# Editing a minibinder against the protease Prp

The target is the ribosomal processing cysteine protease Prp from Eubacteriales.

Target sequence: MTKVYAEFEGGRCLLNLEGHATGSPEVCAAVSGIVYALAGYVTNAERDGHAEIYSMRMDSGRALLHFHGDDRVCGACEMAFVGLMQIEKQHPEHIKVNFAPD

Starting binder: SMKLSEEEKKKVLKLLLKAASVVAAAMGEDGAEVFSEYFDDEVDEDEEMVEYARERLRGFGPEDFREFLSNMKAAVEEGLF

Predicted starting complex, target first:
């Protein structure tokens, strides 16, 4: 099961994912597609002066994206979060999405 | 991670279709135009999630959406997992 933790506060975004190696291959690939899409967007945004990356690590079975950005960059994180919630609705046995404060 | 077959890639993109359709609906005509560049399928909209996205994505425009979808498709095609 992939466990997702998200936190949104005043332009700061945190997205932490663990356990994607234990899910279905298709769900795992879809989740990774979203995470890598966000990572690429934020990397470009930092290069362009719209974001500051605090931490960005993507390892086997884990992903951590922690950054600050303007409304456009925060919107990208919200799109990733919407995507993860839509996958959860389709496959609640493979992904669980939680966000703070909870 | 191993590269996905073309059929597996189609299944993965079908899972992502619903996520993309929510964002497209939240953006209106401009979002629908971007969405049609990547997907041909019709989906029933999750109206509650569309309202959430409409409120949360106010700074995120069609060009940002295009960049996101382009990155997402590339990640699936390359097997970055």
């Amino acid at each position: 099961m992939t466990k997702v933790y998200a936190e949104f506060e005043g332009g700061r975004c945190l997205l932490n994912l663990e356990g994607h190696a234990t899910g279905s291959p298709e769900v795992c690939a879809a989740v990774s597609g979203i995470v890598y899409a966000l990572a690429g967007y934020v990397t470009n945004a930092e290069r362009d002066g719209h974001a500051e990356i605090y931490s960005m690590r993507m390892d086997s079975g884990r992903a951590l994206l922690h950054f600050h950005g303007d409304d456009r960059v925060c919107g990208a994180c919200e799109m990733a979060f919407v995507g993860l919630m839509q996958i959860e609705k389709q496959h609640p046995e493979h992904i669980k999405v939680n966000f703070a404060p909870d | 991670s191993m590269k996905l077959s073309e059929e597996e890639k189609k299944k993965v993109l079908k899972l992502l279709l619903k996520a993309a359709s929510v964002v497209a609906a939240a953006m209106g005509e401009d979002g629908a135009e971007v969405f049609s560049e990547y997907f041909d399928d019709e989906v029933d909209e999750d109206e509650e999630m569309v309202e959430y996205a409409r409120e949360r994505l106010r700074g995120f425009g069609p060009e940002d959406f295009r960049e996101f979808l382009s990155n997402m498709k590339a990640a699936v095609e390359e097997g970055l997992f």

All structures and binding outcomes here are computational predictions, and none has been measured.

## Trial 1: L16T and L69F

Leu16, in the binder's helix 1, rests against the target's Ala30 and Ile34, while Leu69 in helix 4 only grazes target Met79. Predicted affinity falls sharply with these edits, so the starting design stays.

Neither new residue keeps a steady hold on the target. Polar, β-branched threonine may suit this nonpolar helical site poorly, or the larger phenylalanine may disturb the binder's own packing.

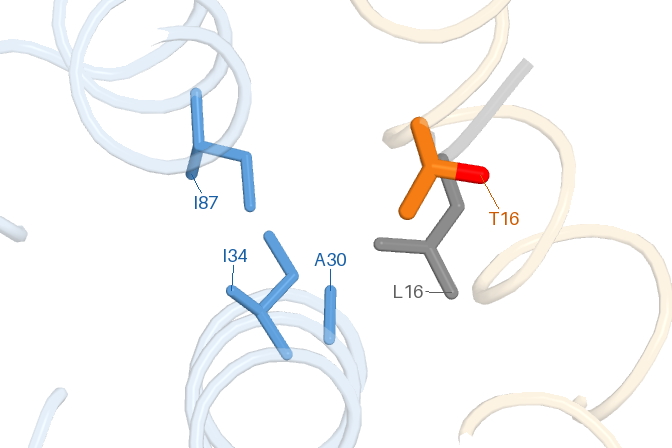
L16T near target Ala30, Ile34 and Ile87, with the old side chain gray, the new one orange and target residues blue. Throughout, dashed lines are the polar contacts of just the one model drawn; the text counts only contacts that most of the models share.

## Trial 2: V12Y and D64N

Val12 in helix 1 touches target Glu26, Ala29 and Ala30. Asp64 in helix 4 hydrogen-bonds to target Tyr41 and forms a salt bridge with Arg72. The variant scores far below the start and is dropped.

Tyr12 loses Ala30, and Asn64 keeps the hydrogen bond but not the salt bridge. The missing negative charge is a plausible cause, as is a bulky ring against the target's helix.

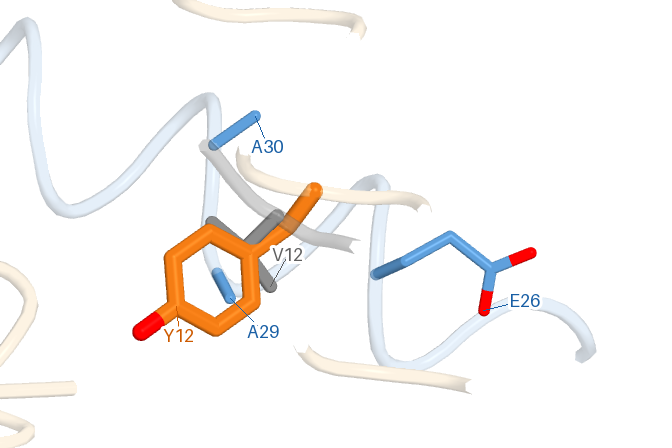
V12Y beside target Glu26, Ala29 and Ala30.

## Trial 3: L15N and M49T

The binder's Leu15 meets target Glu26, Val27 and Ala30, and Met49 in helix 3 lies across target Val82, Met85, Gln86 and Lys89. The modelled interaction gets weaker, and neither edit is kept.

Asn15 now hydrogen-bonds to target His91, and Thr49 to Gln86. These bonds probably cannot repay the lost hydrophobic packing, since polar groups must shed water to form them.

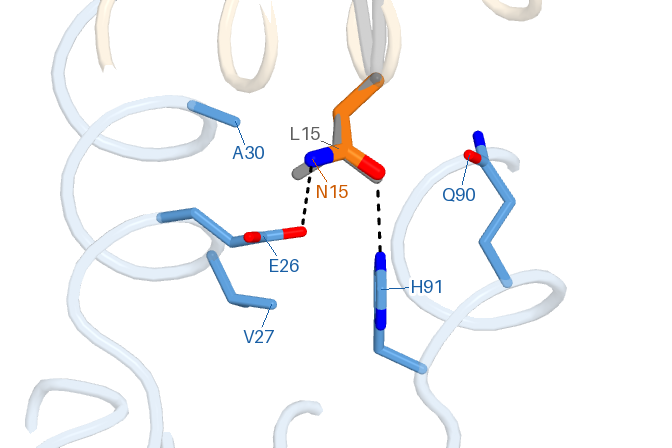
L15N among target Glu26, Val27, Ala30, Gln90 and His91.

## Trial 4: D64W and F65V

Both edits are in helix 4, where Asp64 engages target Tyr41 and Arg72, and Phe65 touches target Met79. Together they are predicted to diminish binding greatly and are discarded.

Trp64 leans on target Asp71 and Arg72 without the old hydrogen bond or salt bridge, while Val65 still reaches Met79. Losing those polar links likely hurts, though the smaller valine could also loosen the binder's core.

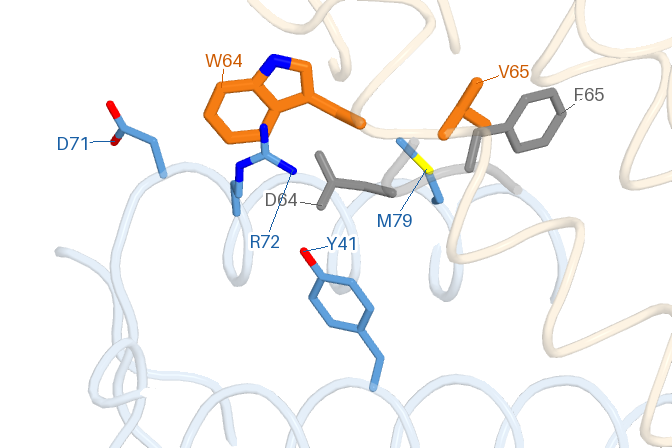
D64W and F65V with target Tyr41, Asp71, Arg72 and Met79.

## Trial 5: R56K and D64W

Arg56 in helix 3 forms a salt bridge with target Glu78, and is replaced along with Asp64, the partner of target Tyr41 and Arg72. Predicted affinity falls steeply, leaving the start as the best design so far.

Lys56 touches Glu78 without a salt bridge. Trp64 spreads over target Tyr41, Gly75, Ala76 and Met79, and binder Phe60 loses Tyr41. Every Asp64 replacement has come with a large loss, which suggests its carboxylate matters, although it was never edited alone.

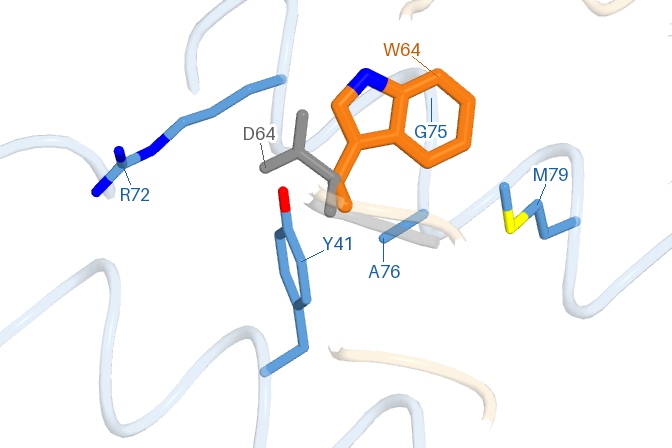
D64W with target Tyr41, Arg72, Gly75, Ala76 and Met79.

## Trial 6: E8Q and G59A

Glu8 in helix 1 has no lasting target contact, and Gly59, in the loop before helix 4, just brushes target Asp71 and Arg72. The pair is predicted to boost binding, and both edits are carried forward.

Gln8 hydrogen-bonds to target Glu26, which the old glutamate may have repelled. Ala59 settles against Asp71 and Arg72, and the neighbouring binder Arg58 gains contact with Asp71. The added methyl may fill space and steady the loop, but either edit could account for the gain.

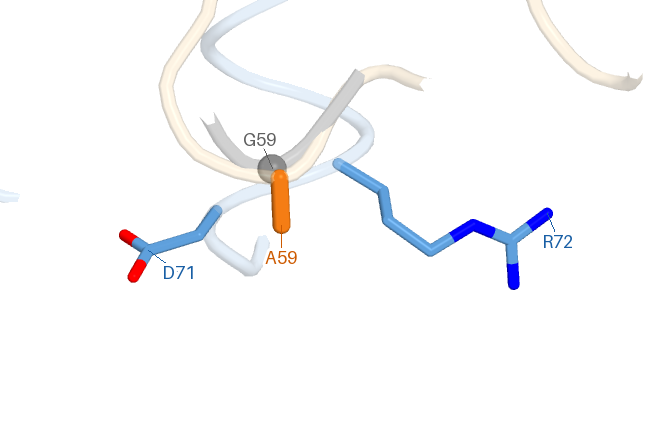
G59A next to target Asp71 and Arg72.

## Trial 7: L15I and L16A

In helix 1, Leu15 touches target Glu26, Val27 and Ala30 and has a backbone hydrogen bond to Gln90. Its neighbour Leu16 meets target Ala30 and Ile34. This variant scores above the best design so far and takes its place.

Ile15 keeps the packing partners and adds target Ile87, without the Gln90 bond. Ala16 touches only Ala30. Binder Ala19 also reaches Ile87, and binder Val23 gains target Val82, so trimming bulk may let the helix sit more snugly. In hindsight, the loss in trial 1 is unlikely to reflect just a smaller residue at position 16.

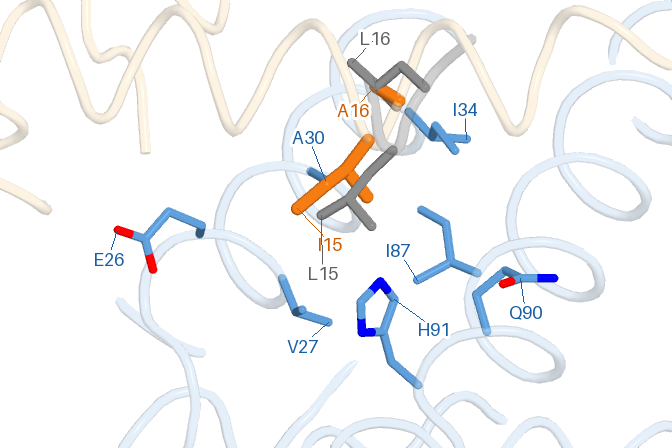
L15I and L16A amid target Glu26, Val27, Ala30, Ile34 and Ile87.

## Trial 8: V12E and A53V

Binder Val12 sits against target Glu26, Ala29 and Ala30, while Ala53 in helix 3 hardly reaches target Val82. Predicted affinity falls, so the pair is set aside.

Glu12 stays beside Glu26 and Ala29, probably an unfavourable spot for another negative charge. Val53 gains Val82, but binder Val22 and Val23 lose it, so the added bulk may simply displace existing packing.

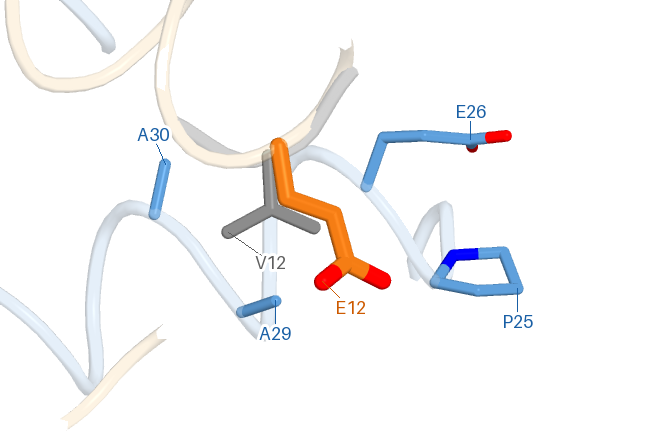
V12E near target Pro25, Glu26, Ala29 and Ala30.

## Trial 9: V22K and R58I

Val22 in helix 1 contacts target Val82 and Gln86. The binder's loop residue Arg58 touches target Cys74 and forms a salt bridge with Asp71. The modelled interaction gets much weaker, and the edits are dropped.

Lys22 retains only Gln86, and Ile58 has no stable partner on the target. A charge beside hydrophobic Val82 and a loop released from Asp71 could both contribute.

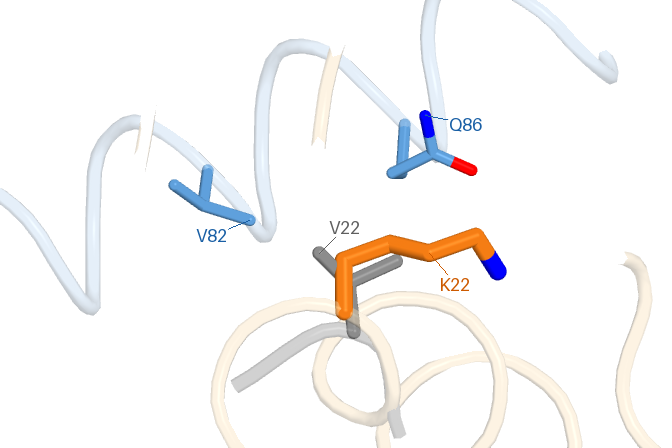
V22K beside target Val82 and Gln86.

## Trial 10: V12A and L80K

Binder Val12 meets target Glu26, Ala29 and Ala30. Leu80, in the binder's tail, lies against target Tyr36 and makes a backbone hydrogen bond to it. Predicted affinity is about unchanged, and the best design so far stays.

Ala12 gives up Ala30, and Lys80 keeps touching Tyr36 without the hydrogen bond. Those lost contacts seem dispensable, and lysine's long aliphatic stem may stand in for leucine.

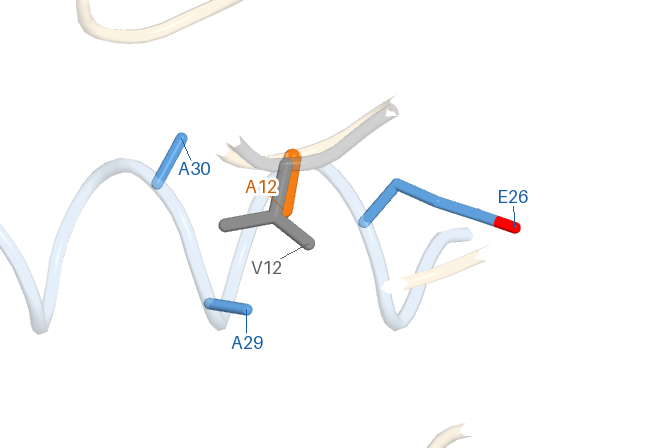
V12A with target Glu26, Ala29 and Ala30.

## Trial 11: A59G and E67K

Binder Ala59, which touches target Asp71 and Arg72, reverts to glycine. Glu67 in helix 4 rests on target Tyr41 and hydrogen-bonds to Asn44. The result scores below the best design so far and is not kept.

Gly59 makes only faint contact, and binder Arg58 loses Asp71 and Cys74, which fits the idea that alanine steadies the loop. Lys67 abandons glutamate's partners and sits near the positive Arg72, so repulsion may add to the cost.

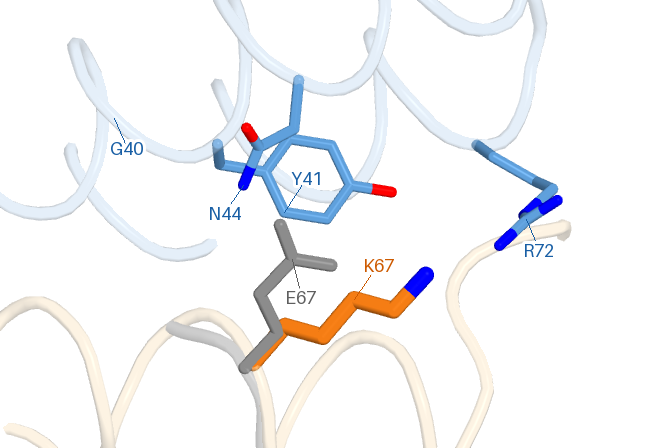
E67K near target Gly40, Tyr41, Asn44 and Arg72.

## Trial 12: S1G and V12A

The binder's Ser1 makes a backbone hydrogen bond to target Ser60, and its Val12 contacts target Glu26, Ala29 and Ala30. The modelled interaction holds roughly steady, and the edits are not adopted.

Gly1 keeps the bond, which needs no side chain. Ala12 again retains Glu26 and Ala29. With a similar outcome in trial 10, position 12 appears to tolerate a smaller nonpolar residue.

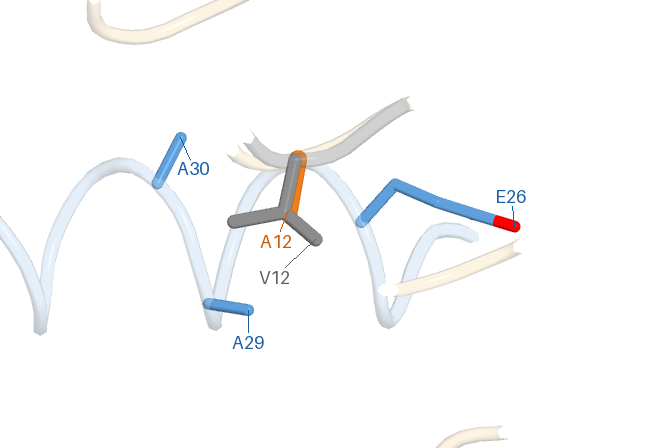
V12A facing target Glu26, Ala29 and Ala30.

## Trial 13: V22P and R58K

Binder Val22 touches target Val82 and Gln86, while binder Arg58 engages target Asp71 and Cys74. The variant scores about level with the best design so far, which is retained.

Pro22 keeps valine's partners, although proline often strains a helix. Lys58 still touches Asp71, without a salt bridge. Set against trial 9, this suggests that nonpolar contact with Val82, or a positive residue near Asp71, matters more than the salt bridge itself.

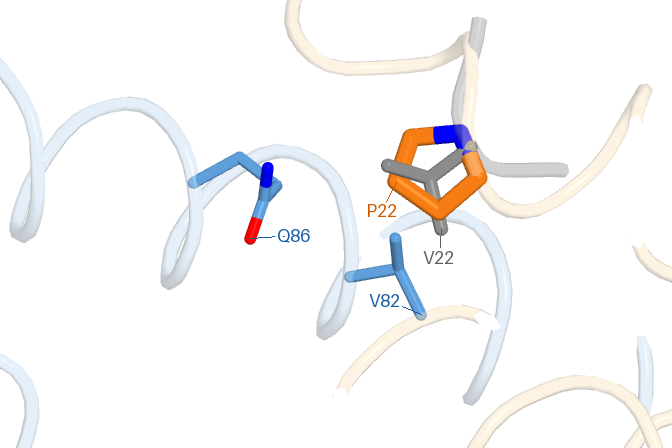
V22P next to target Val82 and Gln86.

## Trial 14: V22Y and M72Y

Tyrosine replaces both binder Val22, beside target Val82 and Gln86, and Met72 in helix 4, which covers target Gly33, Ile34 and Ala37. The change is predicted to diminish binding and is rejected.

Tyr22 loses Val82, and Tyr72 trades Ala37 for target Ala30. Binder Ala19 also loses target Gly83 and Ile87, so the rigid rings may push closely fitted helices out of position.

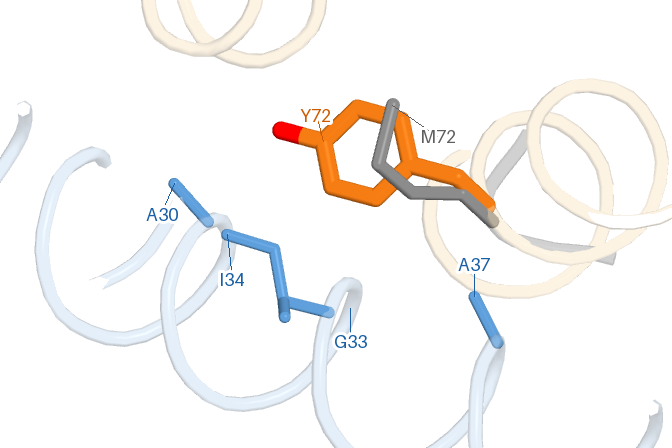
M72Y over target Ala30, Gly33, Ile34 and Ala37.

## Trial 15: D46T and R56K

Asp46, in a binder loop, forms a salt bridge with target Lys89, and binder Arg56 lies against target Glu78. Predicted affinity falls, so neither edit goes forward.

Thr46 scarcely reaches Lys89, whereas Lys56 still contacts Glu78. The lost charge pair is the most visible explanation, but R56K also appeared in trial 5 and may carry its own cost.

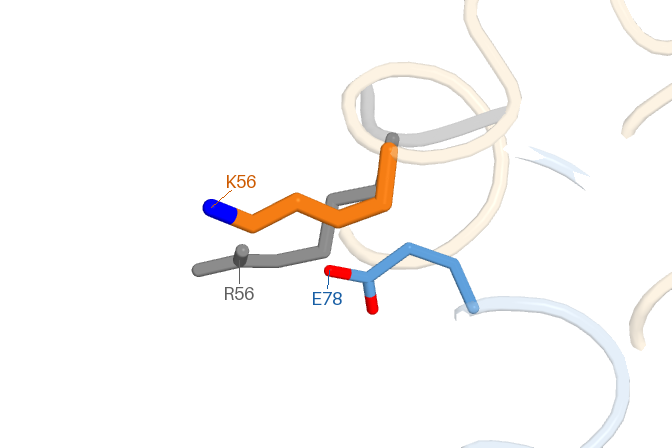
R56K beside target Glu78.

## Trial 16: A75G and L80F

Ala75 in helix 4 and Leu80 in the binder's tail both touch target Tyr36. The modelled interaction gets weaker, and the pair is left out.

Gly75 nearly loses Tyr36, while Phe80 keeps it and adds target Met58. Glycine removes a packing methyl and tends to destabilise helices, which may outweigh anything the ring adds.

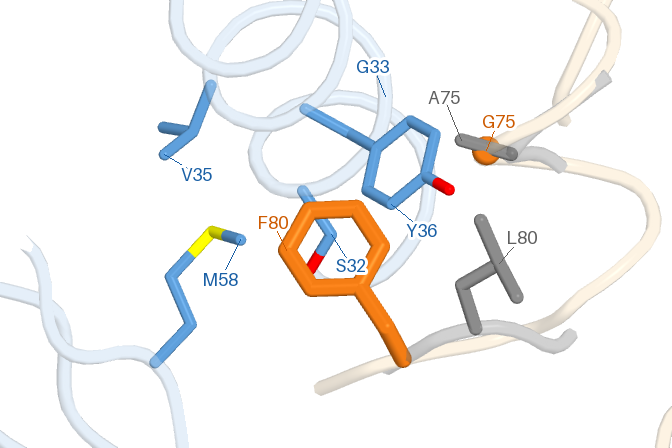
L80F and A75G with target Ser32, Gly33, Val35, Tyr36 and Met58.

## Trial 17: Y52M and F65R

Tyr52 in helix 3 lies on target Val82 and Met85, and Phe65 in helix 4 meets target Met79. The variant scores far below the best design so far and is discarded.

Its position on the target cannot be predicted reliably, so contacts cannot explain the result. One possibility is that arginine in a hydrophobic site disrupts the fold or interface, though losing the tyrosine ring may matter too.

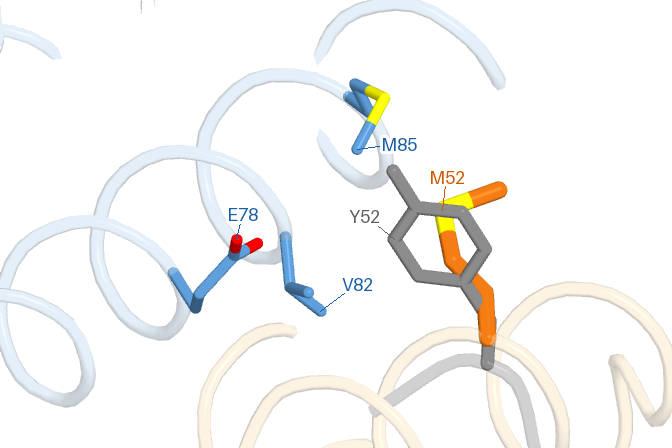
Y52M near target Glu78, Val82 and Met85.

## The final design

The best design overall comes from trial 7 and carries E8Q, L15I, L16A and G59A. Its predicted binding is far stronger than that of the start, and its interface is modelled with confidence.

Final binder: SMKLSEEQKKKVLKIALKAASVVAAAMGEDGAEVFSEYFDDEVDEDEEMVEYARERLRAFGPEDFREFLSNMKAAVEEGLF

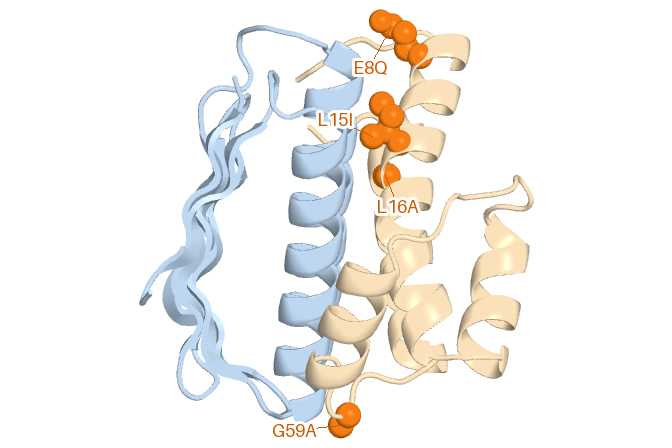
The final complex, with the target pale blue, the binder pale orange and the side chains that differ from the start as orange spheres.

## What this target wants from a binder

Because the edits came in pairs, preferences at single positions are inferences. The predictions favor a closely fitted hydrophobic centre. Binder Phe60, Phe65 and Phe68 gather around target Met79, binder Met49 and Tyr52 cover target Val82 and Met85, and binder Met72 lies over target Gly33, Ile34 and Ala37. Helix 1 does best with compact nonpolar residues: valine or alanine at 12, isoleucine at 15 paired with alanine at 16, and a valine-sized residue at 22.

At the rim, the predictions favor complementary polar groups. Binder Asp64 pairs with target Tyr41 and Arg72, binder Asp46 with target Lys89, binder Glu67 with target Asn44, and the binder's neutral Gln8 with target Glu26. Arginine at 56 suits target Glu78, while a positive residue at 58 and alanine at 59 suit the patch around target Asp71.

The predictions argue against like charges near target Glu26 or Arg72, and against polar or charged residues at binder positions 15, 16, 22, 49 and 65. They also disfavor large rings at 12, 22, 64 and 72, and glycine in place of alanine at 59 or 75.